Interviewer: The starting design is an antibody Fv: VH: EVQLVESGPALVKPTQTLTLTCSFSGFSLSTSINGVSWIRQPPGKALEWLALIKYALDKDYITYSSSLKTRLTISKDTSKSQVVLTMTNMDPVDTATYYCARGRILFPGGDKSLDLWGRGTLVTVSS VL: QPVLTQPPSASGTPGQRVTISCSGSSSNIRYYFVSWYQQVPGTAPKLLIYGNSNRLSGVPDRFSGSKSATSASLAISGLQSEDEADYYCAAGDVRLEDGSVFGGGTKLTVL

Its target is a bacterial carboxypeptidase family protein, possibly a single domain of it: MKMKLVDSNSKKPLANTRMQLQIKGKNSGFLTLTTDPKGEFTLDDKYKNQQMTASVNGMQSQWTTISENATIQIASRQSVMEKMK

Here is the predicted structure of the unmutated complex.
Amino acid sequence: MKMKLVDSNSKKPLANTRMQLQIKGKNSGFLTLTTDPKGEFTLDDKYKNQQMTASVNGMQSQWTTISENATIQIASRQSVMEKMK
Amino acid sequence: EVQLVESGPALVKPTQTLTLTCSFSGFSLSTSINGVSWIRQPPGKALEWLALIKYALDKDYITYSSSLKTRLTISKDTSKSQVVLTMTNMDPVDTATYYCARGRILFPGGDKSLDLWGRGTLVTVSS
Amino acid sequence: QPVLTQPPSASGTPGQRVTISCSGSSSNIRYYFVSWYQQVPGTAPKLLIYGNSNRLSGVPDRFSGSKSATSASLAISGLQSEDEADYYCAAGDVRLEDGSVFGGGTKLTVL
Repeated sequence: MKMKLVDSNSKKPLANTRMQLQIKGKNSGFLTLTTDPKGEFTLDDKYKNQQMTASVNGMQSQWTTISENATIQIASRQSVMEKMK
Repeated sequence: EVQLVESGPALVKPTQTLTLTCSFSGFSLSTSINGVSWIRQPPGKALEWLALIKYALDKDYITYSSSLKTRLTISKDTSKSQVVLTMTNMDPVDTATYYCARGRILFPGGDKSLDLWGRGTLVTVSS
Repeated sequence: QPVLTQPPSASGTPGQRVTISCSGSSSNIRYYFVSWYQQVPGTAPKLLIYGNSNRLSGVPDRFSGSKSATSASLAISGLQSEDEADYYCAAGDVRLEDGSVFGGGTKLTVL
């Protein structure tokens, strides 16, 4: 399954970004992945319909259902500070 | 074994510069795997984070507490497995136990979760 | 003034469940993972919980963590006399590039 990581505020792809995934459900665990230049990554089909949350630099995404073309939205420090001013 | 040990003076006079050394073993700062933080605790008071150093992309990344930024310098010597903290213009209110601690980037919460601490060194600032 | 707010003290009797709260804001707990540390008097802090709810290896399963919105909680079930210690929450903050903010600490007394 192919999925995408984006900034939750700017909606821009987060390319070449190292992240950690926590997956809950039948096949639970932690994965370390790096997104490609398009902000995309792949997961094994065994995780389909389970929930995941991502972390980047200590920030946590919302829980997201694992499915083809799913998008993880995560705030960056910069985008949160921009929003807070 | 994986450990950190703080060393430095037990007594410093007001206005002097404090230099603390964190000697560690069993891990490396020459990769993006680990970071080292300094934390202090005044007697009977809460923990206060001071500084972080980590290595990534051919350079060191350094962050300081915003309130103490002008007084702090952190550096590393990877060949000696040491991190050094310098704090200028010491004052009696800076009397505290000073800890160094490790964070791992591959943890959820990464180098902000301090999974290994030194035993600390008490620094008293007095005339 | 600590950025994260904890009650200064908590107490329970052996076998009881106690909870310790950690109140943050939109600059910290809302976006960052929470960790919890135990400090027995005279010793260095020890990591108990990382990533909101994950126990470090060797931590008893009677310790649990949770997070909701801008707050976090540490729960200790089956309270034991050895749990008497100070407890600190910590998280990142957007005002710090990579640093952490700590709670003020909670002194837990086992009666």

How does the antibody sit?

Designer: Mostly on its light chain. Light Y31, Y32 and F33 cover the target's G58 to Q60, light V94 lies against the target helix bearing V80 and M81, and heavy CDR-H3 reaches target Q20 and F30. All structures and binding changes here are a model's predictions, not observations. Numbering is sequential along each chain, and residues not marked heavy or light are the target's.

Interviewer: What happens with heavy G109K and light S26N?

Designer: The glycine grazes S55 and G58, and the serine grazes V80. Predicted binding is sharply reduced, with no reliable pose. Lysine may be hard to accommodate there, but the edits can't be separated.

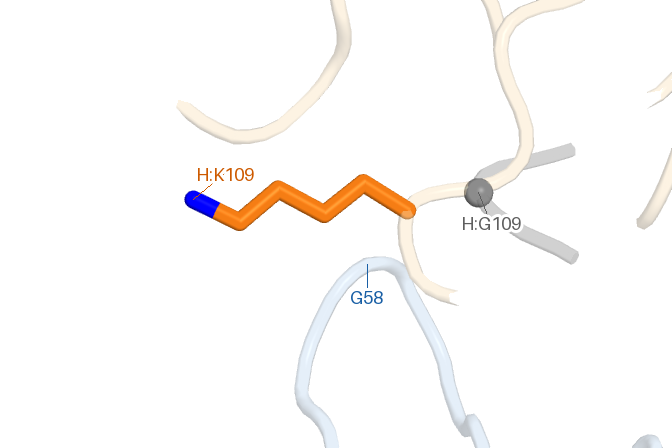
Heavy G109K beside G58, with the old side chain gray, the new one orange and target residues blue. Only one of the repeated predictions is pictured each time, with dashes for its possible hydrogen bonds; only those that persist from model to model count as bonds in the text.

Interviewer: And heavy F107Y with light Y32E and V94I?

Designer: Heavy F107 brushes Q20, and light Y32 rests on G58 and M59. Light V94 contacts V80 and M81 while its backbone hydrogen-bonds to R77. This variant is far less likely to bind, by the model, which can't place it confidently. Glutamate may be a poor cover for methionine.

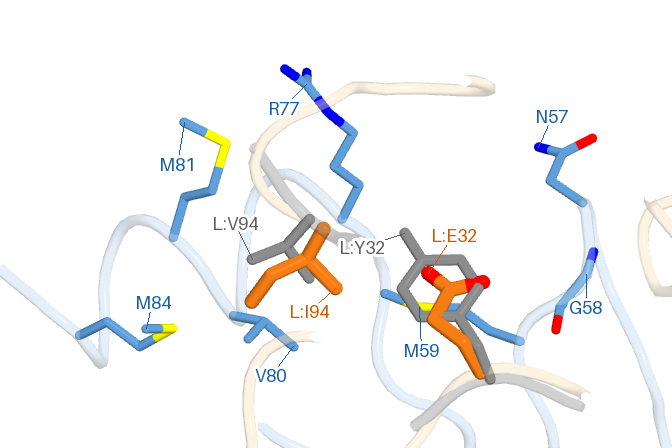
Light V94I and Y32E laid onto the earlier pose, near G58, M59, V80 and M81.

Interviewer: Suppose heavy F107L comes with light Y31T and Y32L?

Designer: Besides the positions just described, that alters light Y31, which nestles against M59, A75 and V80 and pairs backbones with Q60. Predicted binding drops steeply, and no dependable pose emerges. Smaller side chains plausibly leave that greasy patch uncovered.

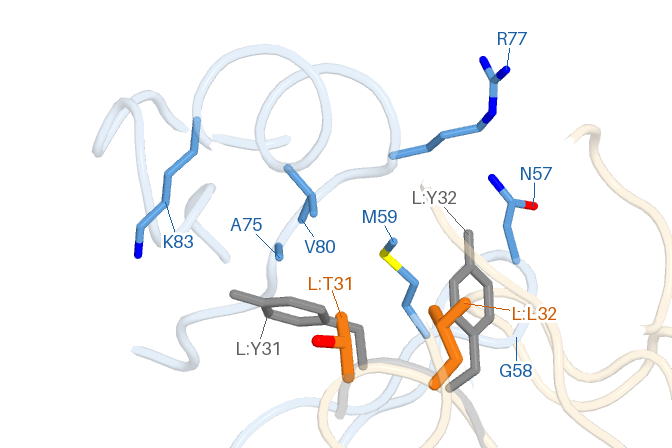
Light Y31T and Y32L laid onto the earlier pose, near M59, A75 and V80.

Interviewer: What about light L96Y and S100T?

Designer: The leucine's backbone hydrogen-bonds to R77, while the serine has no lasting contact. Predicted binding is improved, making this the incumbent. Light Y96 only skims R77, but heavy S32 and I105 now engage R18, and the heavy G109 backbone bonds to S55. The local contacts don't explain the gain; the antibody may settle slightly differently.

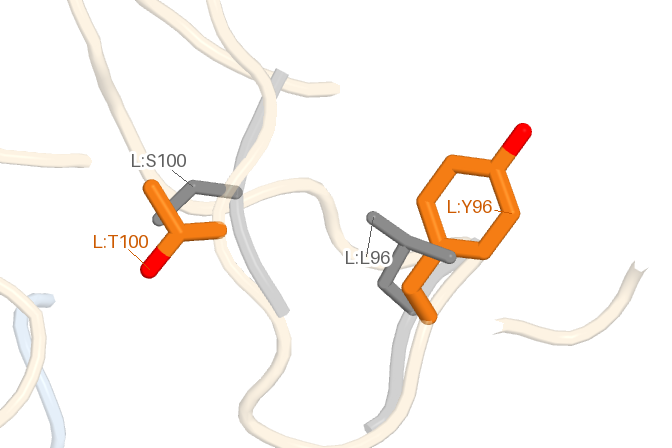
Light L96Y and S100T, with no target residue near enough to draw.

Interviewer: How do light V94Q and E97Y fare?

Designer: In the incumbent, the valine sits against R77, V80 and M81, and the glutamate just reaches R77. The model finds binding much less likely and offers no trustworthy pose. Polar glutamine may suit this largely hydrophobic helix face poorly.

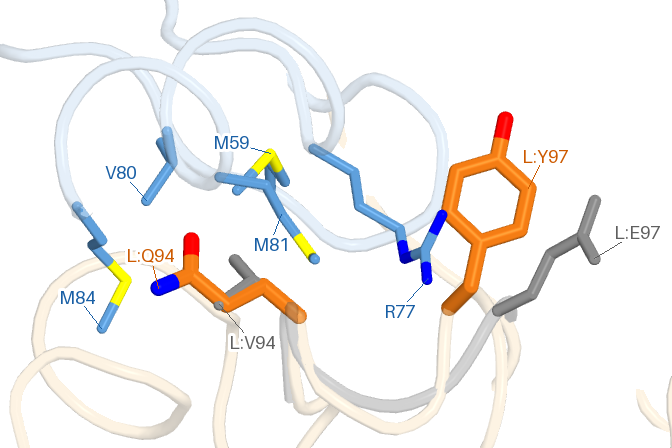
Light V94Q and E97Y laid onto the earlier pose, near R77, V80 and M81.

Interviewer: Take light Y31L, Y32Q and V94M.

Designer: Those tyrosines and the valine together cover M59 and the helix. Predicted binding is greatly reduced, leaving the pose uncertain. The new residues are partly hydrophobic too, so shape probably matters as well.

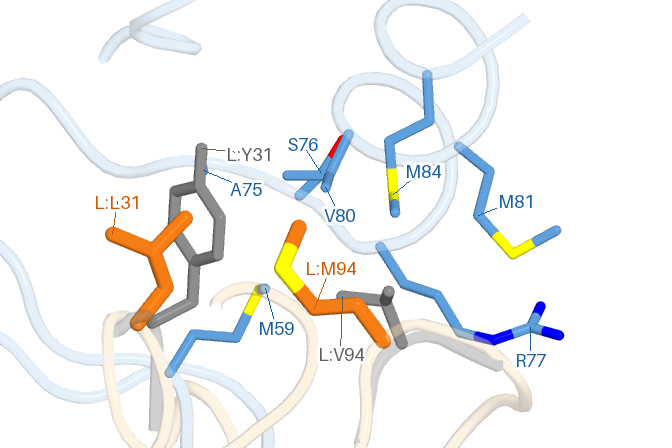
Light V94M and Y31L laid onto the earlier pose, near M59, A75, V80 and M81.

Interviewer: What of light F33Y, N54R and Y96L?

Designer: The phenylalanine lies on S55, M59 and Q60 and pairs backbones with G58. The asparagine hydrogen-bonds to Q22, and the tyrosine skims R77. By the model, binding is less likely. The pose shifts: light Y33 and R54 hold no stable contact, light L96 grazes N57, and the recent heavy-chain gains vanish. Undoing light L96Y may contribute.

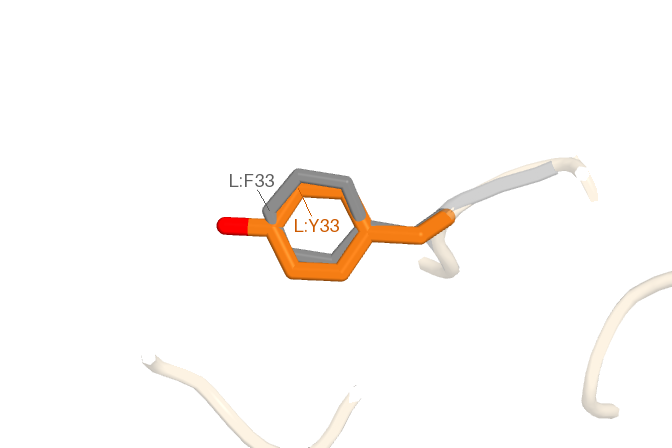
Light F33Y, with the old binder laid onto the new pose and no target residue near enough to draw.

Interviewer: And heavy F107L with light Y31R and E97D?

Designer: Heavy F107 and light E97 are marginal contacts, at Q20 and R77, whereas light Y31 is well packed. Predicted binding falls heavily, without a credible pose. I suspect the charge placed among M59, A75 and V80.

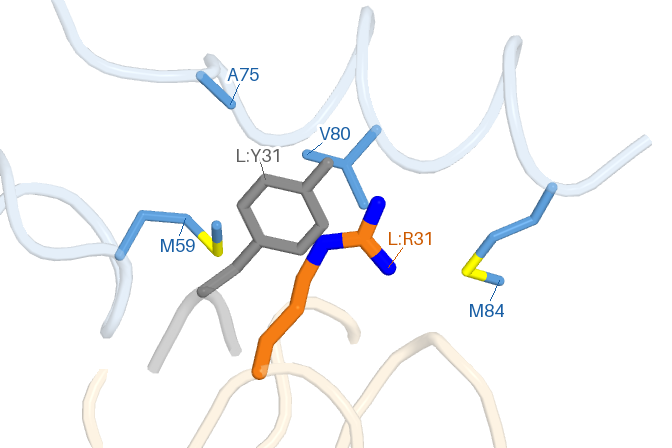
Light Y31R near M59, A75, V80 and M84.

Interviewer: How about heavy G110S with light F33Y and N52L?

Designer: The glycine brushes S55, the phenylalanine covers S55, M59 and Q60, and the asparagine hydrogen-bonds to Q60. Predicted binding is reduced. Here light Y33 keeps the ring's contacts, and heavy D111 gains N57 and G58. But heavy S110 and light L52 lose touch, as do the bonds from light N54 to Q22 and light K67 to Q60. Leucine's side chain can't hydrogen-bond, which may unravel that polar network.

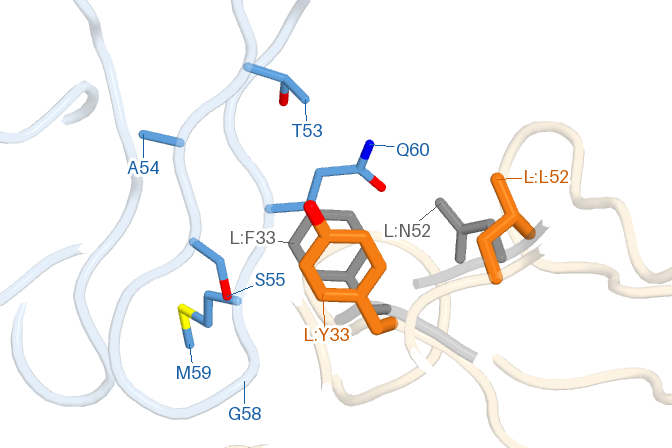
Light F33Y and N52L near S55, G58, M59 and Q60.

Interviewer: What comes of heavy L106Q and light Y31F?

Designer: The leucine lightly meets Q20 and T32, and the tyrosine occupies the M59 patch. The variant is less likely to bind, by the model. It adopts a different pose, with light F31 on R77 and M81 and heavy Q106 disengaged. Either edit could be behind the move.

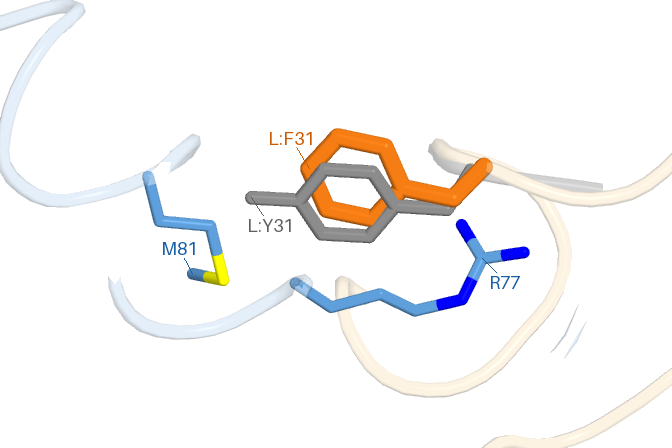
Light Y31F near R77 and M81, with the old binder laid onto the new pose.

Interviewer: Consider light Y50K, N52W and Y96L.

Designer: The tyrosines graze F30 and R77 respectively, and the asparagine bonds to Q60. There is a large reduction in predicted binding, and no convincing pose. Tryptophan may crowd Q60, though it doesn't act alone.

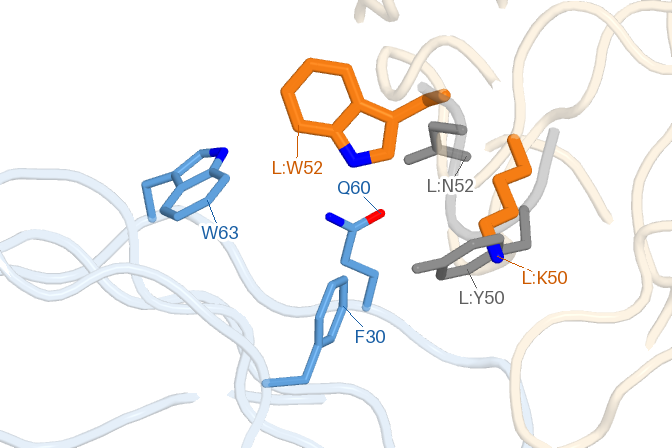
Light N52W and Y50K near F30, Q60 and W63.

Interviewer: What do heavy I33E and light F33W do?

Designer: The isoleucine hardly reaches R18, while the phenylalanine lies over S55, M59 and Q60. Predicted binding is improved, and this becomes the incumbent. Heavy E33 forms a salt bridge with R18, where heavy L106 takes over from heavy S32 and I105. Light W33 extends to T53 and hydrogen-bonds to S55 and the M59 backbone. The complementary charge and the broader ring with its NH donor could both help.

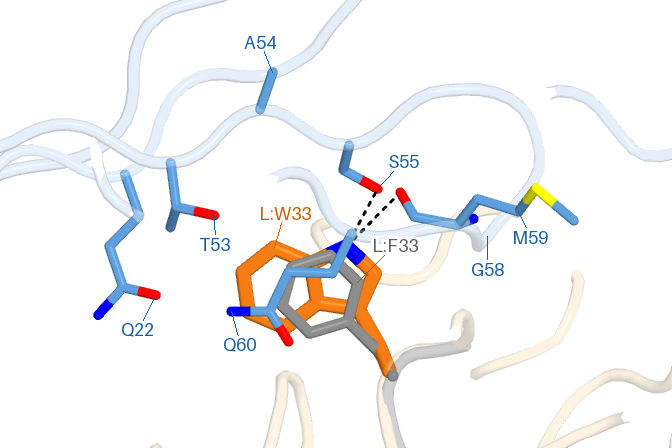
Light F33W near T53, S55, G58, M59 and Q60.

Interviewer: And heavy K112N with light Y32R and Y96P?

Designer: The lysine skims N57 and G58, light Y32 rests on G58 and M59, and light Y96 grazes R77. The model rates binding far less likely. Light R32 bonds to the G58 backbone but leaves M59 and approaches R77, a probable repulsion. Light W33 loses its backbone bond to G58, and heavy L106 releases R18 and T32.

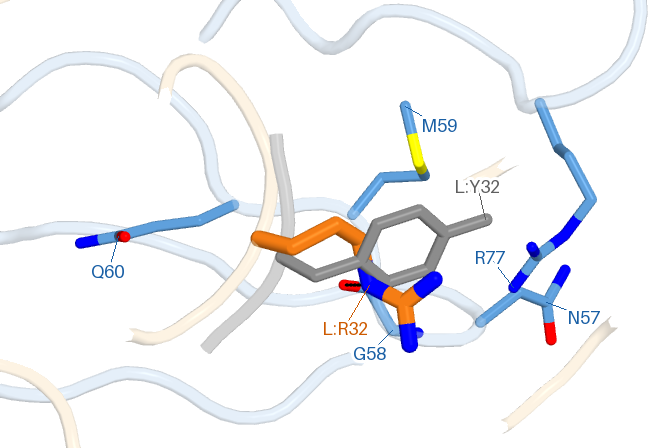
Light Y32R near G58, M59 and R77.

Interviewer: What about heavy R104N and G109I, plus light L56P?

Designer: Only the glycine touches the target, faintly, at S55 and G58. Predicted binding is improved, so all three edits carry forward. Heavy I109 packs against Q22 and F30, and the heavy P108 backbone bonds to Q20, though heavy L106 leaves T32 and light W33 eases off M59. Isoleucine seems to fill a gap that may not welcome lysine's charge. The other edits make no steady contact but could matter indirectly.

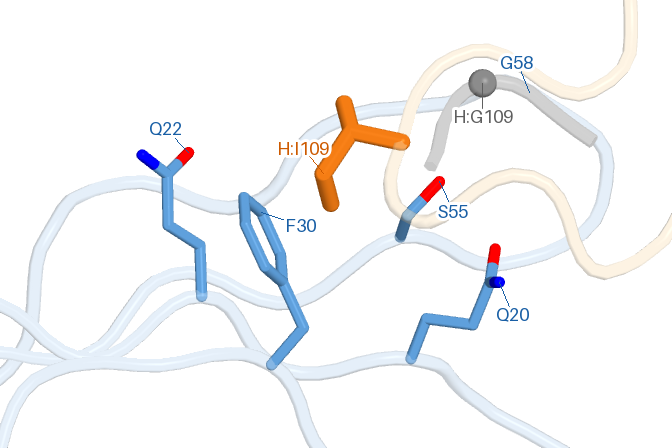
Heavy G109I near Q20, Q22, F30 and S55.

Interviewer: How does heavy D111Q with light Y31F and W33T turn out?

Designer: The aspartate bonds to the G58 backbone, the tyrosine fills the M59 patch, and the tryptophan spans T53 to Q60. Predicted binding is strongly reduced. Light F31 retains the tyrosine's contacts, but light T33 gives up T53 and S55, and heavy Q111 loses the hydrogen bond. The heavy P108 and light K67 bonds go too. Shrinking the tryptophan looks the likeliest cause.

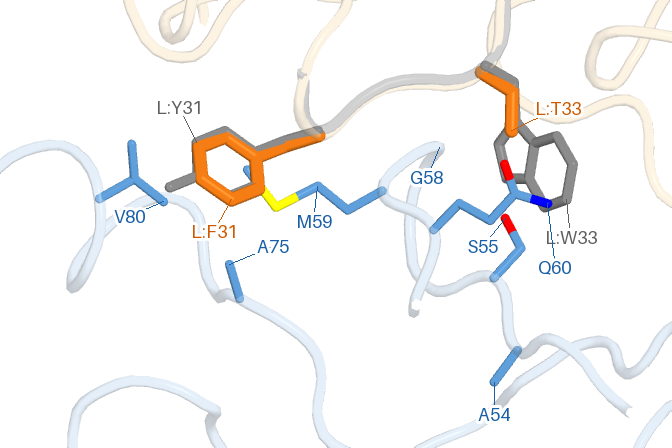
Light Y31F and W33T near S55, G58, M59, Q60 and V80.

Interviewer: And heavy A56S, L57D and K112G?

Designer: The alanine has no stable contact, the leucine brushes R18, and the lysine skims N57 and G58. By the model, this variant is more likely to bind, and it becomes the incumbent. Heavy D57 joins heavy E33 in salt-bridging R18, with heavy S56 nearby and heavy G112 clear of the target. That charge pairing may outweigh the loss of backbone bonds from heavy L106 and P108 to Q20.

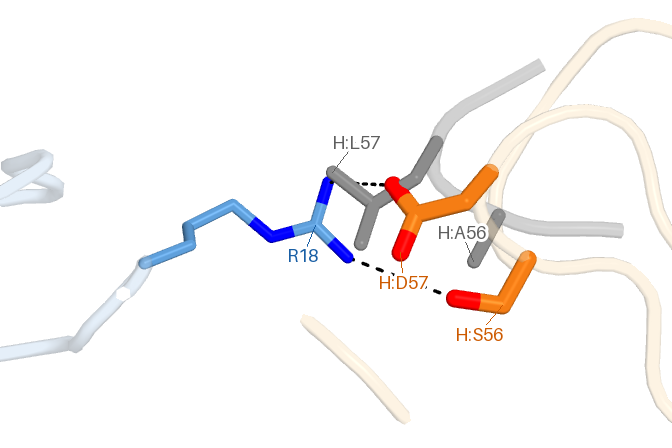
Heavy L57D and A56S beside R18.

Interviewer: Which design comes out best overall?

Designer: That one, with a confidently modelled interface and predicted binding greatly improved over the start. It carries heavy I33E, A56S, L57D, R104N, G109I and K112G, and light F33W, L56P, L96Y and S100T. Its sequence is: VH: EVQLVESGPALVKPTQTLTLTCSFSGFSLSTSENGVSWIRQPPGKALEWLALIKYSDDKDYITYSSSLKTRLTISKDTSKSQVVLTMTNMDPVDTATYYCARGNILFPIGDGSLDLWGRGTLVTVSS VL: QPVLTQPPSASGTPGQRVTISCSGSSSNIRYYWVSWYQQVPGTAPKLLIYGNSNRPSGVPDRFSGSKSATSASLAISGLQSEDEADYYCAAGDVRYEDGTVFGGGTKLTVL

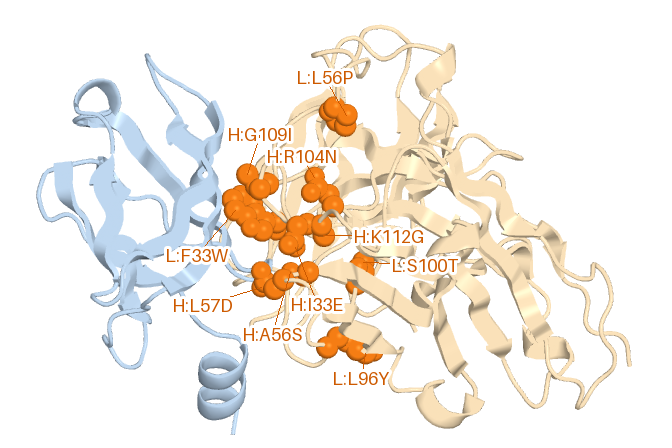
The final complex, with the target pale blue, the binder pale orange and changed side chains as orange spheres.

Interviewer: So what does this target want?

Designer: The predictions favor aromatics at light 31 and 32 around M59, tryptophan at light 33 over T53 and S55, and a compact valine at light 94 against V80 and M81. They favor polar partners for Q60 and Q22, supplied by light N52, K67 and N54. On the heavy chain, they favor acids at 33 and 57 for R18, with hydrophobic L106, P108 and I109 across Q20, Q22 and F30.

They disfavor shrinking or charging the light-chain aromatics, placing positive charge near R77, and disrupting the hydrogen bonds to Q60. Since the edits always come in groups, each individual preference remains an inference.